The starting design was an antibody Fv, a heavy and a light variable domain, modelled against a BON domain-containing protein from Aquitalea sp. LB_tupeE, possibly just one domain of it. Its light chain lay mainly along a helical surface, while its heavy chain reached across to a neighbouring strand.

Target: MGSHAIIAHAEDAPVSDEQLASNVKNALDSDPELKALNLHVVSKKQEVTIDGKMTDDQQMYKAGVIAEKVPGVKFVINNMNM

Starting design: VH: EVQLQQSGTVLARPGTSVKMSCKASGYTFTNAFMHWVKQRPGQGLEWIGSINPKNGNTNYKQKFKGKAKLTAVTSASTAYMEVNSLTNEDSAVYYCTRSRASGALKYWGQGTLVTVSA VL: DIQMTQTTSSLSASLGDRVTIGCRASQDIRGFLNWYQQKPDGAVRLLIYYENLLASGVPSRFSGSGSGTHFSLTISNLEQEDIGTYFCHQNYSSPLTFGSGTKLEIK

This is the structural model for those sequences.
């Protein structure tokens, strides 16, 4: 049995906060409306914060849905404002 | 675990005001919007408005502007709603509820019953 | 304001049934549609958000579907604890609005 096929359990998944923020940013940028807003994303202990200007409240909610679905995200703090 | 504990039942006279509370625990109070929802006896749910506890900014359904006042005291992790000029139409259960970032209302208080009668 | 219409005000079904509750928005809400259950004692819980996403802790026998303006909540294999009133809710545009509710009774 080789050691090269190590499979991490979900509780052991080692996604760094830097990688998680990048993954969330990429997911947000896959939506053309949200990409146009040039949103800022940080992650601390898998709690993701989204900052940026919006022109409509639905943009905030859509960003929240997208970010919450990214694997490894524990909680989303949505700081978008007009 | 997230919990929203609301203040107790209010019996009030027409023309007075009531101020009810919603004490939050299990999360950083300033990280999420607090919403208030009205339900008259035997009726559906009606959104009143929301407050961002981080900055105190509010958003109200038009019919509740000037009727309801939403505030938050961050040091006490408590949101408040004051309803003025009470009439029989204000007799209802009032819920506080915290949204997720998606806007879905995930966590609900147990409700505060307000009864307005002469 | 966006009107949310639930034309069925009450529904009776038997244990094990599959029931579907409908909801219609007065305009396109781009999937910003949520479903809540209110128990007879008044407790409210989120079931489905963003049209078809299952909230954590909710049994997989609950599912959501829809498009644009027409939405459905489906409960498969109905159980006794499913009694209550079901509300749709849109968070696409302020003011946030709910449907009038569909009361589910178990016969």
């Amino acid at each position: 049995m080789g050691s090269h096929a190590i499979i991490a359990h979900a509780e052991d998944a080692p996604v760094s906060d830097e990688q998680l923020a990048s993954n969330v940013k990429n997911a947000l940028d896959s939506d053309p409306e949200l990409k146009a807003l040039n949103l800022h994303v940080v992650s601390k202990k898998q709690e993701v914060t989204i900052d940026g200007k919006m022109t409509d409240d639905q943009q905030m909610y859509k960003a929240g849905v997208i970010a919450e679905k990214v694997p490894g995200v524990k909680f989303v703090i949505n700081n978008m404002n007009m | 675990e997230v919990q929203l504990q609301q203040s107790g039942t209010v019996l009030a006279r027409p023309g007075t005001s009531v101020k009810m509370s919603c004490k939050a625990s299990g999360y950083t109070f300033t990280n999420a919007f607090m919403h208030w929802v009205k339900q008259r006896p035997g009726q559906g749910l009606e959104w009143i408005g929301s407050i961002n506890p981080k900055n105190g900014n509010t958003n109200y359904k038009q019919k509740f502007k000037g009727k309801a006042k939403l505030t938050a005291v961050t040091s006490a992790s408590t949101a408040y709603m004051e309803v003025n000029s009470l009439t029989n139409e204000d007799s209802a259960v009032y819920y506080c509820t915290r949204s997720r970032a998606s806007g879905a209302l995930k966590y609900w208080g147990q409700g505060t019953l307000v009864t307005v009668s002469a | 304001d966006i009107q949310m219409t639930q034309t069925t005000s009450s529904l009776s079904a038997s244990l094990g049934d599959r029931v579907t509750i409908g909801c219609r928005a007065s305009q396109d809400i781009r999937g910003f549609l949520n479903w809540y259950q209110q128990k007879p004692d008044g407790a409210v819980r989120l079931l489905i958000y963003y049209e078809n996403l299952l909230a954590s802790g909710v049994p997989s026998r609950f599912s959501g579907s829809g498009s644009g303006t027409h939405f459905s909540l489906t409960i498969s294999n109905l159980e006794q604890e499913d009694i209550g009133t079901y509300f749709c809710h849109q968070n696409y545009s302020s003011p946030l609005t709910f449907g009038s509710g569909t009361k589910l009774e178990i016969k």

Nothing was measured in a lab: every structure and outcome here came from computational prediction. Binder residues carry H: or L: for heavy or light chain, target residues have no prefix, and numbering runs sequentially along each chain.

On the helical side, L:Tyr92 rested on Gln58, L:Phe32 on Tyr61 and Lys62, L:Tyr50 on Val65 and L:Leu53 on Lys69. L:Arg30 formed a salt bridge with Glu33, close to the likewise positive Lys62. In CDR-H3, the third heavy-chain loop, H:Arg100 paired with Glu68, H:Ala101 hydrogen-bonded to Glu68 through its backbone and touched Val76, and H:Ser102 met Val65. Along the strand, H:Arg98 leaned on Phe75 and H:Asn31 on Ile77, and just beyond it H:Lys54 hydrogen-bonded to Asn79.

The first round, H:K54I + L:R30Q, was predicted to weaken binding. Isoleucine has no polar tip, and H:Ile54 only grazed Asn79 where the lysine had made a hydrogen bond. L:Gln30 gave up the Glu33 salt bridge and found no lasting partner, while H:Arg98 left Phe75. Any of these losses could have contributed, and the starting design stayed in place.

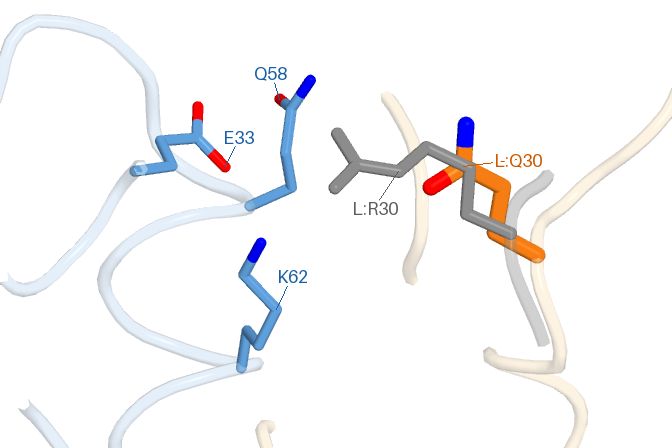
L:R30Q near Glu33, Gln58 and Lys62, with the old side chain gray, the new one orange and target residues blue, as in every close-up. Dashes in these pictures mark polar contacts in a single prediction; the discussion ignores those that don't recur across predictions.

In round two, L:Y50W + L:L53T came out behind in the prediction. Both CDR-L2 positions kept their partners: tryptophan sat on Val65 as tyrosine had, and threonine stayed against Lys69 while adding a hydrogen bond to it. The contacts did not explain the decline.

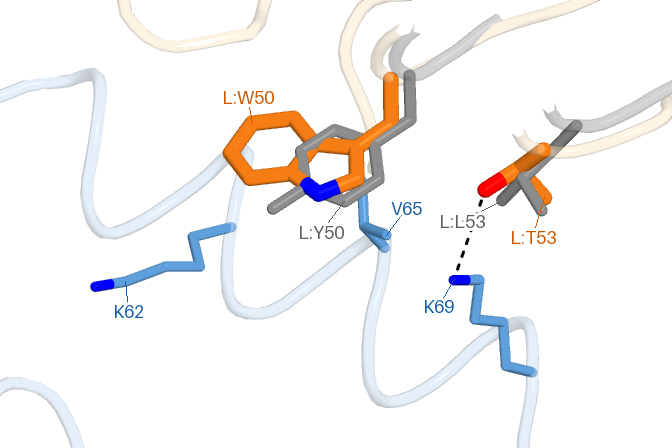
L:Y50W + L:L53T, shown with Lys62, Val65 and Lys69.

L:Y50I, tried alone next, was predicted to weaken binding. Tyrosine had offered Val65 a broad, flat ring, whereas the branched isoleucine variant could not be placed reliably on the target. Hydrophobicity alone did not seem to be enough here.

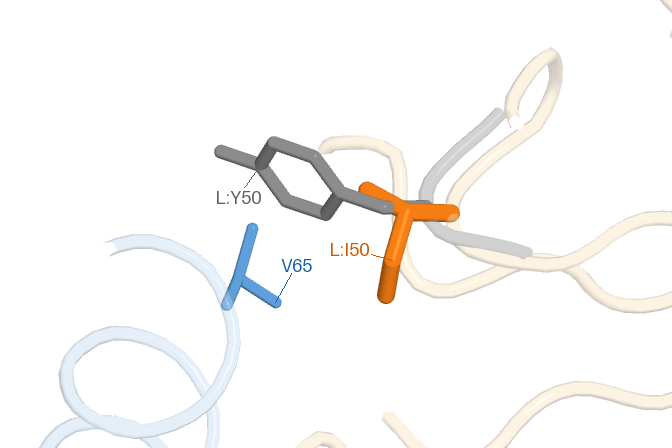
L:Y50I beside Val65.

Round four brought H:N31H + L:R30D, which left predicted binding about the same. Histidine took over asparagine's contact with Ile77. The charge reversal at L:30 removed both the attraction to Glu33 and the repulsion from Lys62, leaving aspartate without a regular partner. Those effects may have cancelled, or one mutation may have masked the other. The starting design was retained.

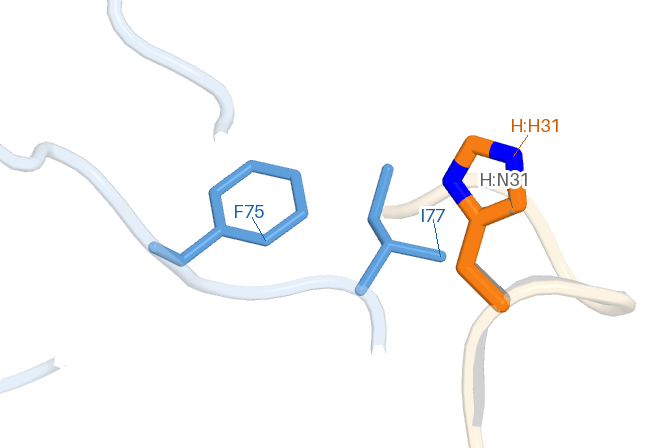
H:N31H with Phe75 and Ile77.

With H:G103V, the fifth round fell far behind in the prediction. This CDR-H3 glycine had only brushed Tyr61, yet replacing it left the complex without a dependable arrangement. Glycine fits tight spaces and allows backbone angles that valine resists, so the loop may have needed either property.

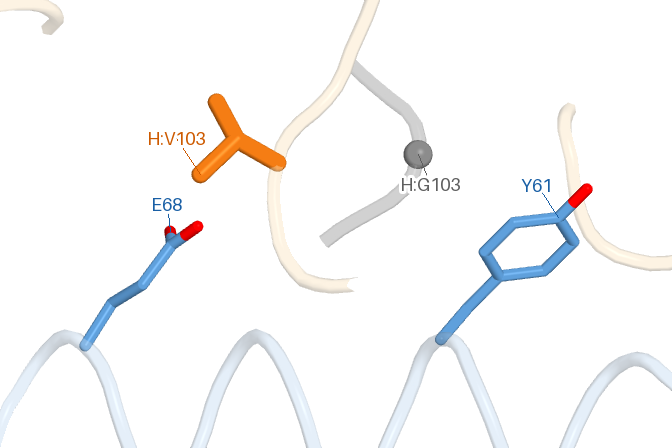
H:G103V near Tyr61 and Glu68, with the variant laid onto the earlier design's pose.

Round six, L:Y92W, was predicted to weaken binding. The tryptophan in CDR-L3 kept tyrosine's packing against Gln58 and added a backbone hydrogen bond to it. Elsewhere, H:Ser102 gained a hydrogen bond to Glu68, and L:Arg30 no longer sat close to Lys62. These changes all looked favorable, so they left the result unexplained.

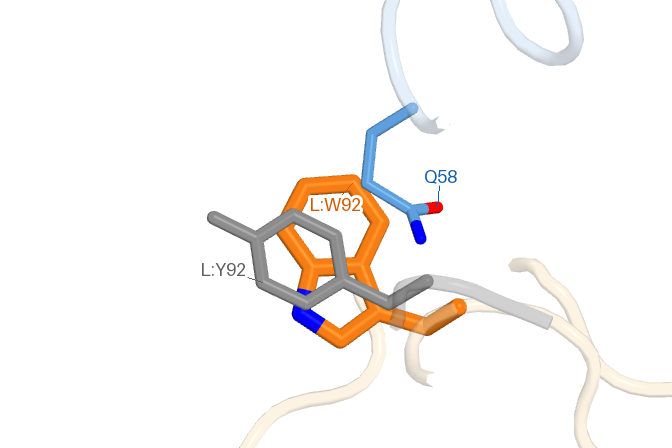
L:Y92W next to Gln58.

The seventh round paired H:F33N + L:F32R, and predicted binding weakened sharply. H:Phe33 had lightly touched Met60, and L:Phe32 had covered Tyr61 and Lys62. With both rings gone, no trustworthy pose emerged. An arginine facing Lys62 could plausibly be repelled, though the effect of losing H:Phe33 could not be separated out.

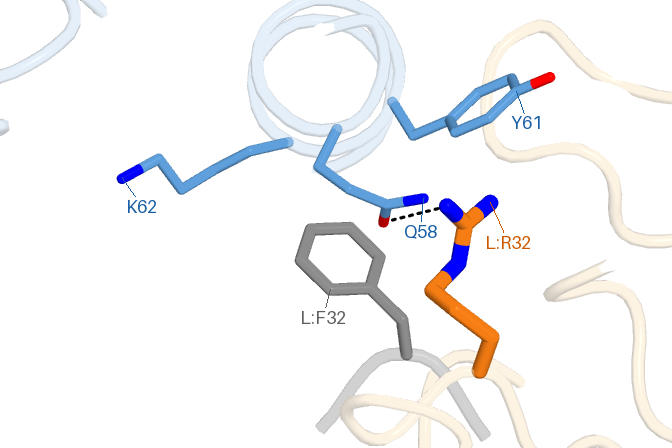
L:F32R with Gln58, Tyr61 and Lys62.

H:N31D + H:S102D came out behind in the prediction for round eight. The binder adopted a different pose, in which H:Asp31 had lost Ile77 and H:Asp102 merely skimmed Tyr61 instead of resting on Val65. Both mutations put negative charge where the partner had been hydrophobic, a likely mismatch, and the acidic Glu68 near CDR-H3 may have added to it.

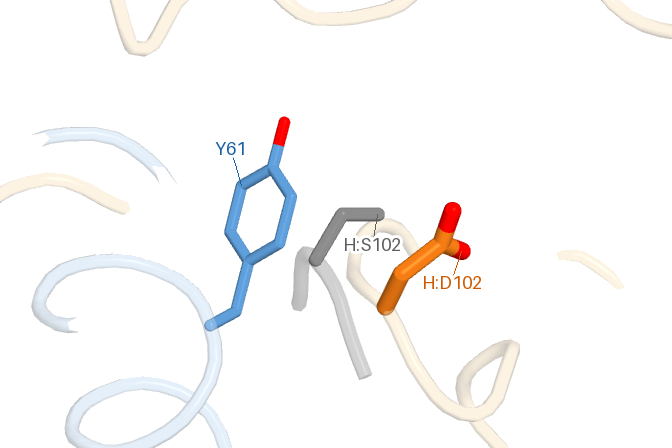
H:S102D near Tyr61, with the old binder laid onto the new pose.

Round nine tried H:A32F, which was predicted to strengthen binding. Alanine in CDR-H1 had made no consistent contact, but phenylalanine reached Phe75, and H:Arg98 gave up its own contact there. A ring was probably a better partner for this aromatic strand residue than arginine had been. The variant became the best design so far.

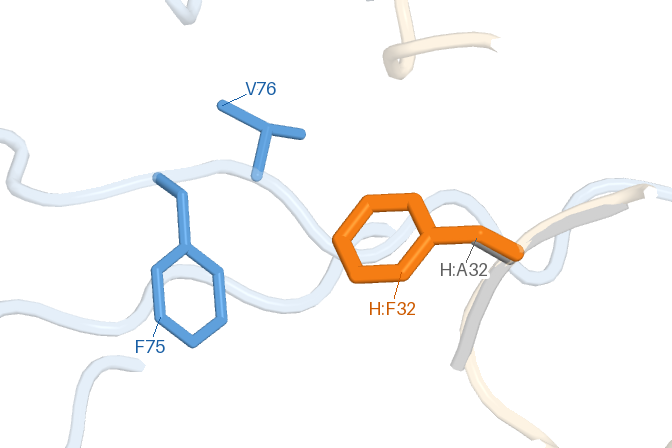
H:A32F with Phe75 and Val76.

On that background, L:Y50L was predicted to weaken binding severely. Leucine still touched Val65, and L:Phe32 now did too, so the contacts gave no clear reason. Tyrosine had now fared better than every variant with a replacement here, suggesting that its particular shape or hydroxyl mattered.

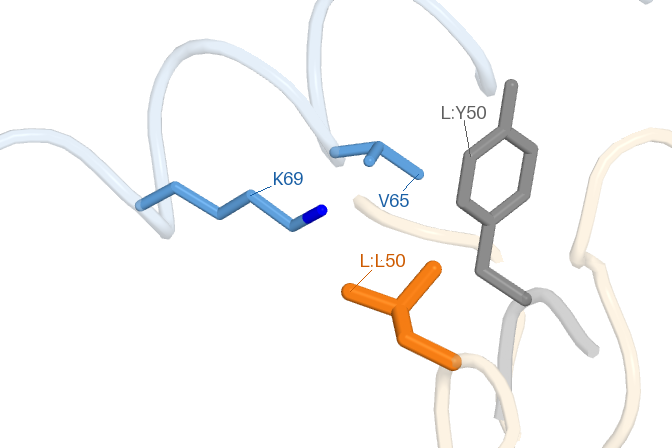
L:Y50L beside Val65 and Lys69.

In round eleven, L:L96W came out ahead in the prediction. Leucine in CDR-L3 had made no lasting contact with the target, whereas the larger tryptophan packed against Tyr61, likely supplying aromatic surface where the leucine fell short. H:Arg100 also began to pack against Glu68, its salt-bridge partner. The mutation joined H:A32F in the best design so far.

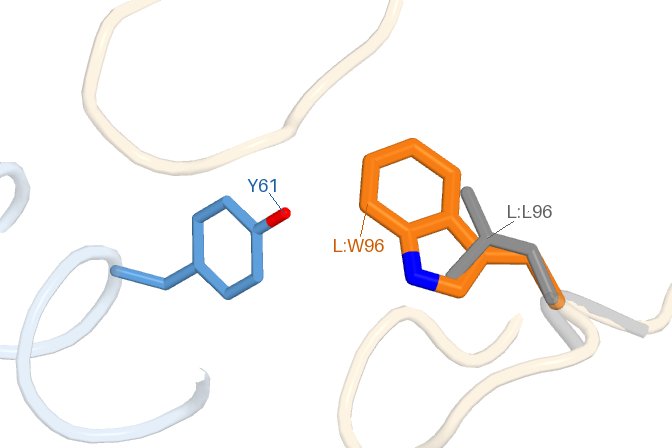
L:L96W next to Tyr61.

H:A101Y followed and landed far behind in the prediction. Alanine had nestled against Val76 with its backbone bonded to Glu68, but the tyrosine variant had no credible docking arrangement. This spot between helix and strand probably lacked room for a ring.

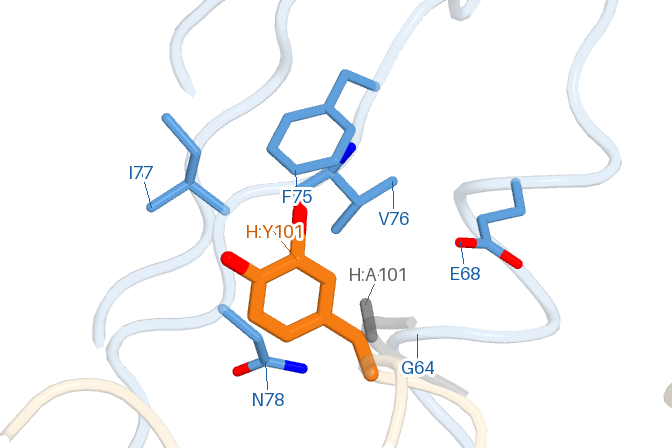
H:A101Y among Gly64, Glu68, Phe75, Val76, Ile77 and Asn78.

Round thirteen combined H:N31H + L:G31L and was predicted to strengthen binding. Histidine again replaced asparagine against Ile77. Neither glycine nor leucine at L:31 held a contact with the target, but the adjacent L:Arg30 gained a hydrogen bond to Gln58, perhaps because leucine restrained the CDR-L1 loop. Neither mutation had been tested alone, so the credit stayed with the pair, and both entered the best design so far.

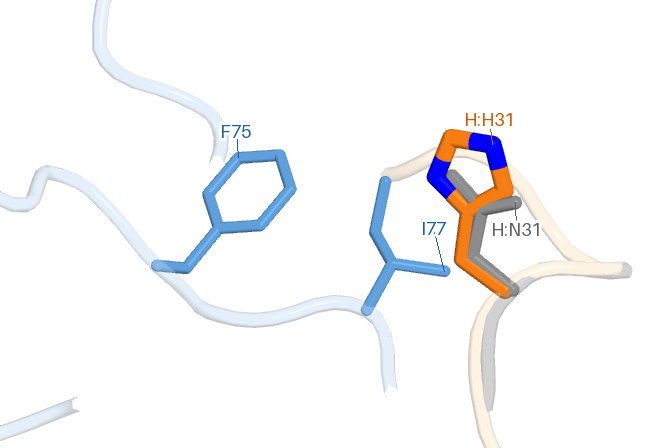
H:N31H shown against Phe75 and Ile77.

For H:G103M + L:R30N in round fourteen, the prediction was much weaker binding. The glycine near Tyr61 became a long side chain, the arginine that had linked Glu33 and Gln58 became a short neutral one, and the pose turned uncertain. The result echoed H:G103V, although the arginine's removal may also have counted.

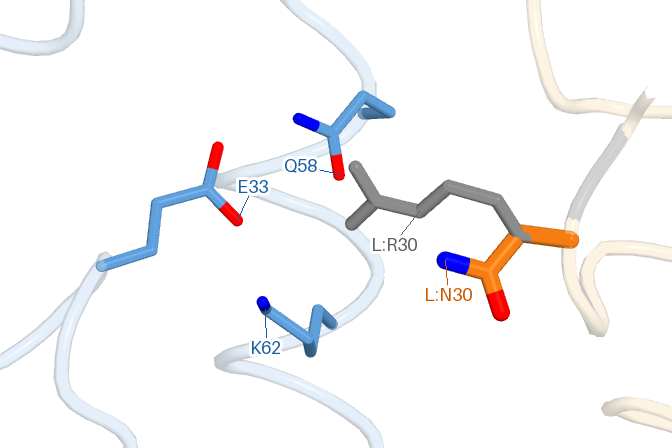
L:R30N with Glu33, Gln58 and Lys62, the variant laid onto the earlier design's pose.

Round fifteen, L:Y49R + L:Y92K, came out far behind in the prediction. The framework residue L:Tyr49 had only just reached Glu68, while L:Tyr92 had lain against Gln58. Arginine near Glu68 might look attractive on charge alone, but exchanging both rings for flexible, positive side chains gave no reliable complex. Lost aromatic packing was one possible cause.

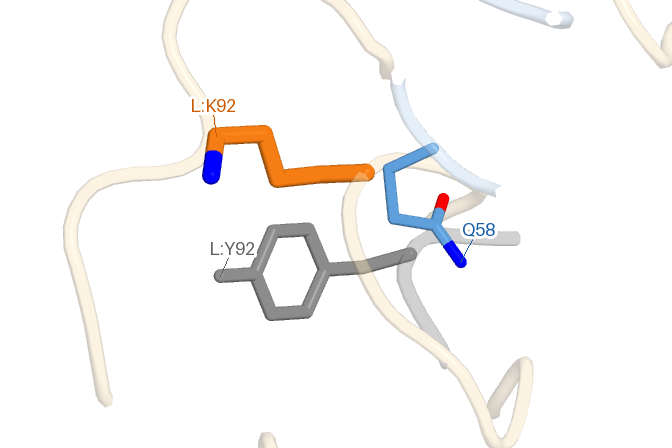
L:Y92K beside Gln58.

Next, H:G103V + L:W96M was predicted to weaken binding greatly. Both positions had been next to Tyr61, the glycine touching lightly and the tryptophan packing against it, and the variant could not be docked with confidence. Since H:G103V had done as much by itself, the round said little about methionine at L:96.

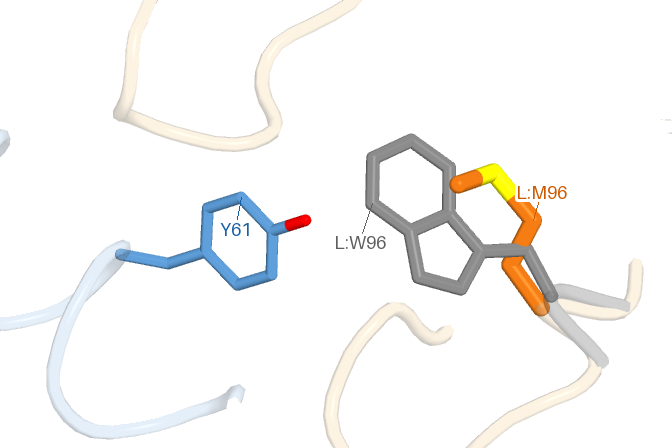
L:W96M near Tyr61, with the variant laid onto the earlier design's pose.

In round seventeen, H:F32V + L:E51L came out behind in the prediction. Valine still touched Phe75, presumably with less surface than phenylalanine, and L:51 had no regular target partner as either glutamate or leucine. Two hydrogen bonds also disappeared, from H:Lys54 to Asn79 and from the H:Ser102 backbone to Glu68. Which mutation was responsible remained open, and neither was kept.

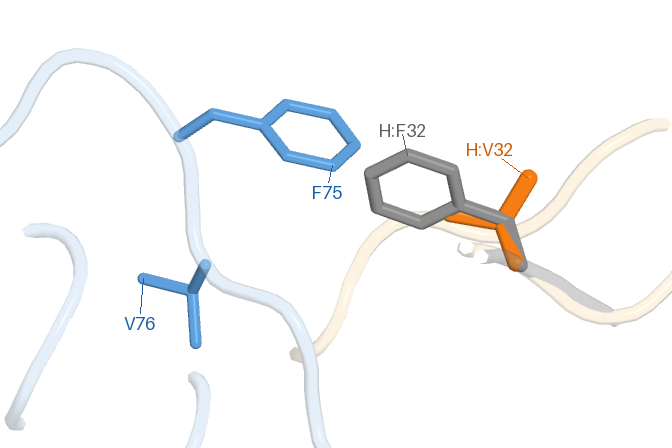
H:F32V with Phe75 and Val76.

The best design overall was the one from round thirteen, carrying H:N31H + H:A32F + L:G31L + L:L96W. It came out far ahead of the start in the prediction, with a confidently modelled interface in which H:Phe33 also packed against Met60.

Final design: VH: EVQLQQSGTVLARPGTSVKMSCKASGYTFTHFFMHWVKQRPGQGLEWIGSINPKNGNTNYKQKFKGKAKLTAVTSASTAYMEVNSLTNEDSAVYYCTRSRASGALKYWGQGTLVTVSA VL: DIQMTQTTSSLSASLGDRVTIGCRASQDIRLFLNWYQQKPDGAVRLLIYYENLLASGVPSRFSGSGSGTHFSLTISNLEQEDIGTYFCHQNYSSPWTFGSGTKLEIK

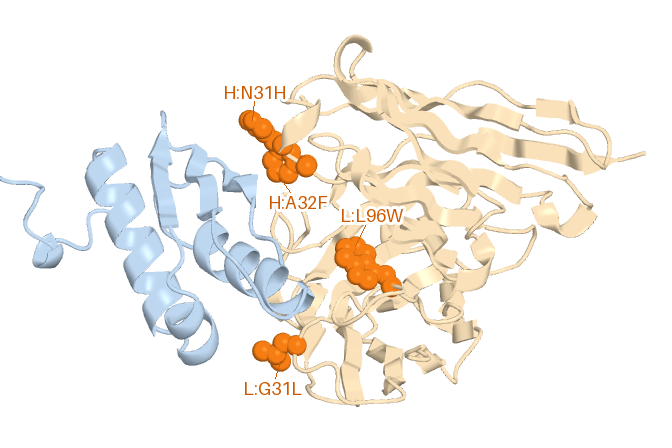
The whole final complex, with the target pale blue, the binder pale orange and side chains that differ from the start as orange spheres.

For this target, the predictions favor large aromatic side chains where a smaller residue falls short of a target ring: phenylalanine at H:32 for Phe75 and tryptophan at L:96 for Tyr61. They also favor keeping the existing rings along the helical surface, most clearly L:Tyr50 on Val65 and L:Tyr92 on Gln58. L:Phe32 over Gln58, Tyr61 and Lys62, and H:Phe33 on Met60, appear worth keeping too, though they were only changed together.

In CDR-H3, the preferred pattern is H:Arg100 paired with Glu68, followed by the small H:Ala101, H:Ser102 and H:Gly103, the first two of which bond to Glu68 through their backbones. Around the edges, the favored design has histidine at H:31 on Ile77 together with leucine at L:31, leucine at L:53 on Lys69, lysine at H:54 for Asn79, and arginine at L:30 for Glu33 and Gln58, although none of these was tested in isolation.

The predictions argue against bulk at H:101 or H:103, aliphatic substitutes for L:Tyr50 and tryptophan at L:92. Less directly, they discourage trading interface rings for positive charges or placing acids against Ile77 and Val65. An extra hydrogen bond is not sufficient reason to keep a mutation, since variants that gained one could still be predicted to bind more weakly.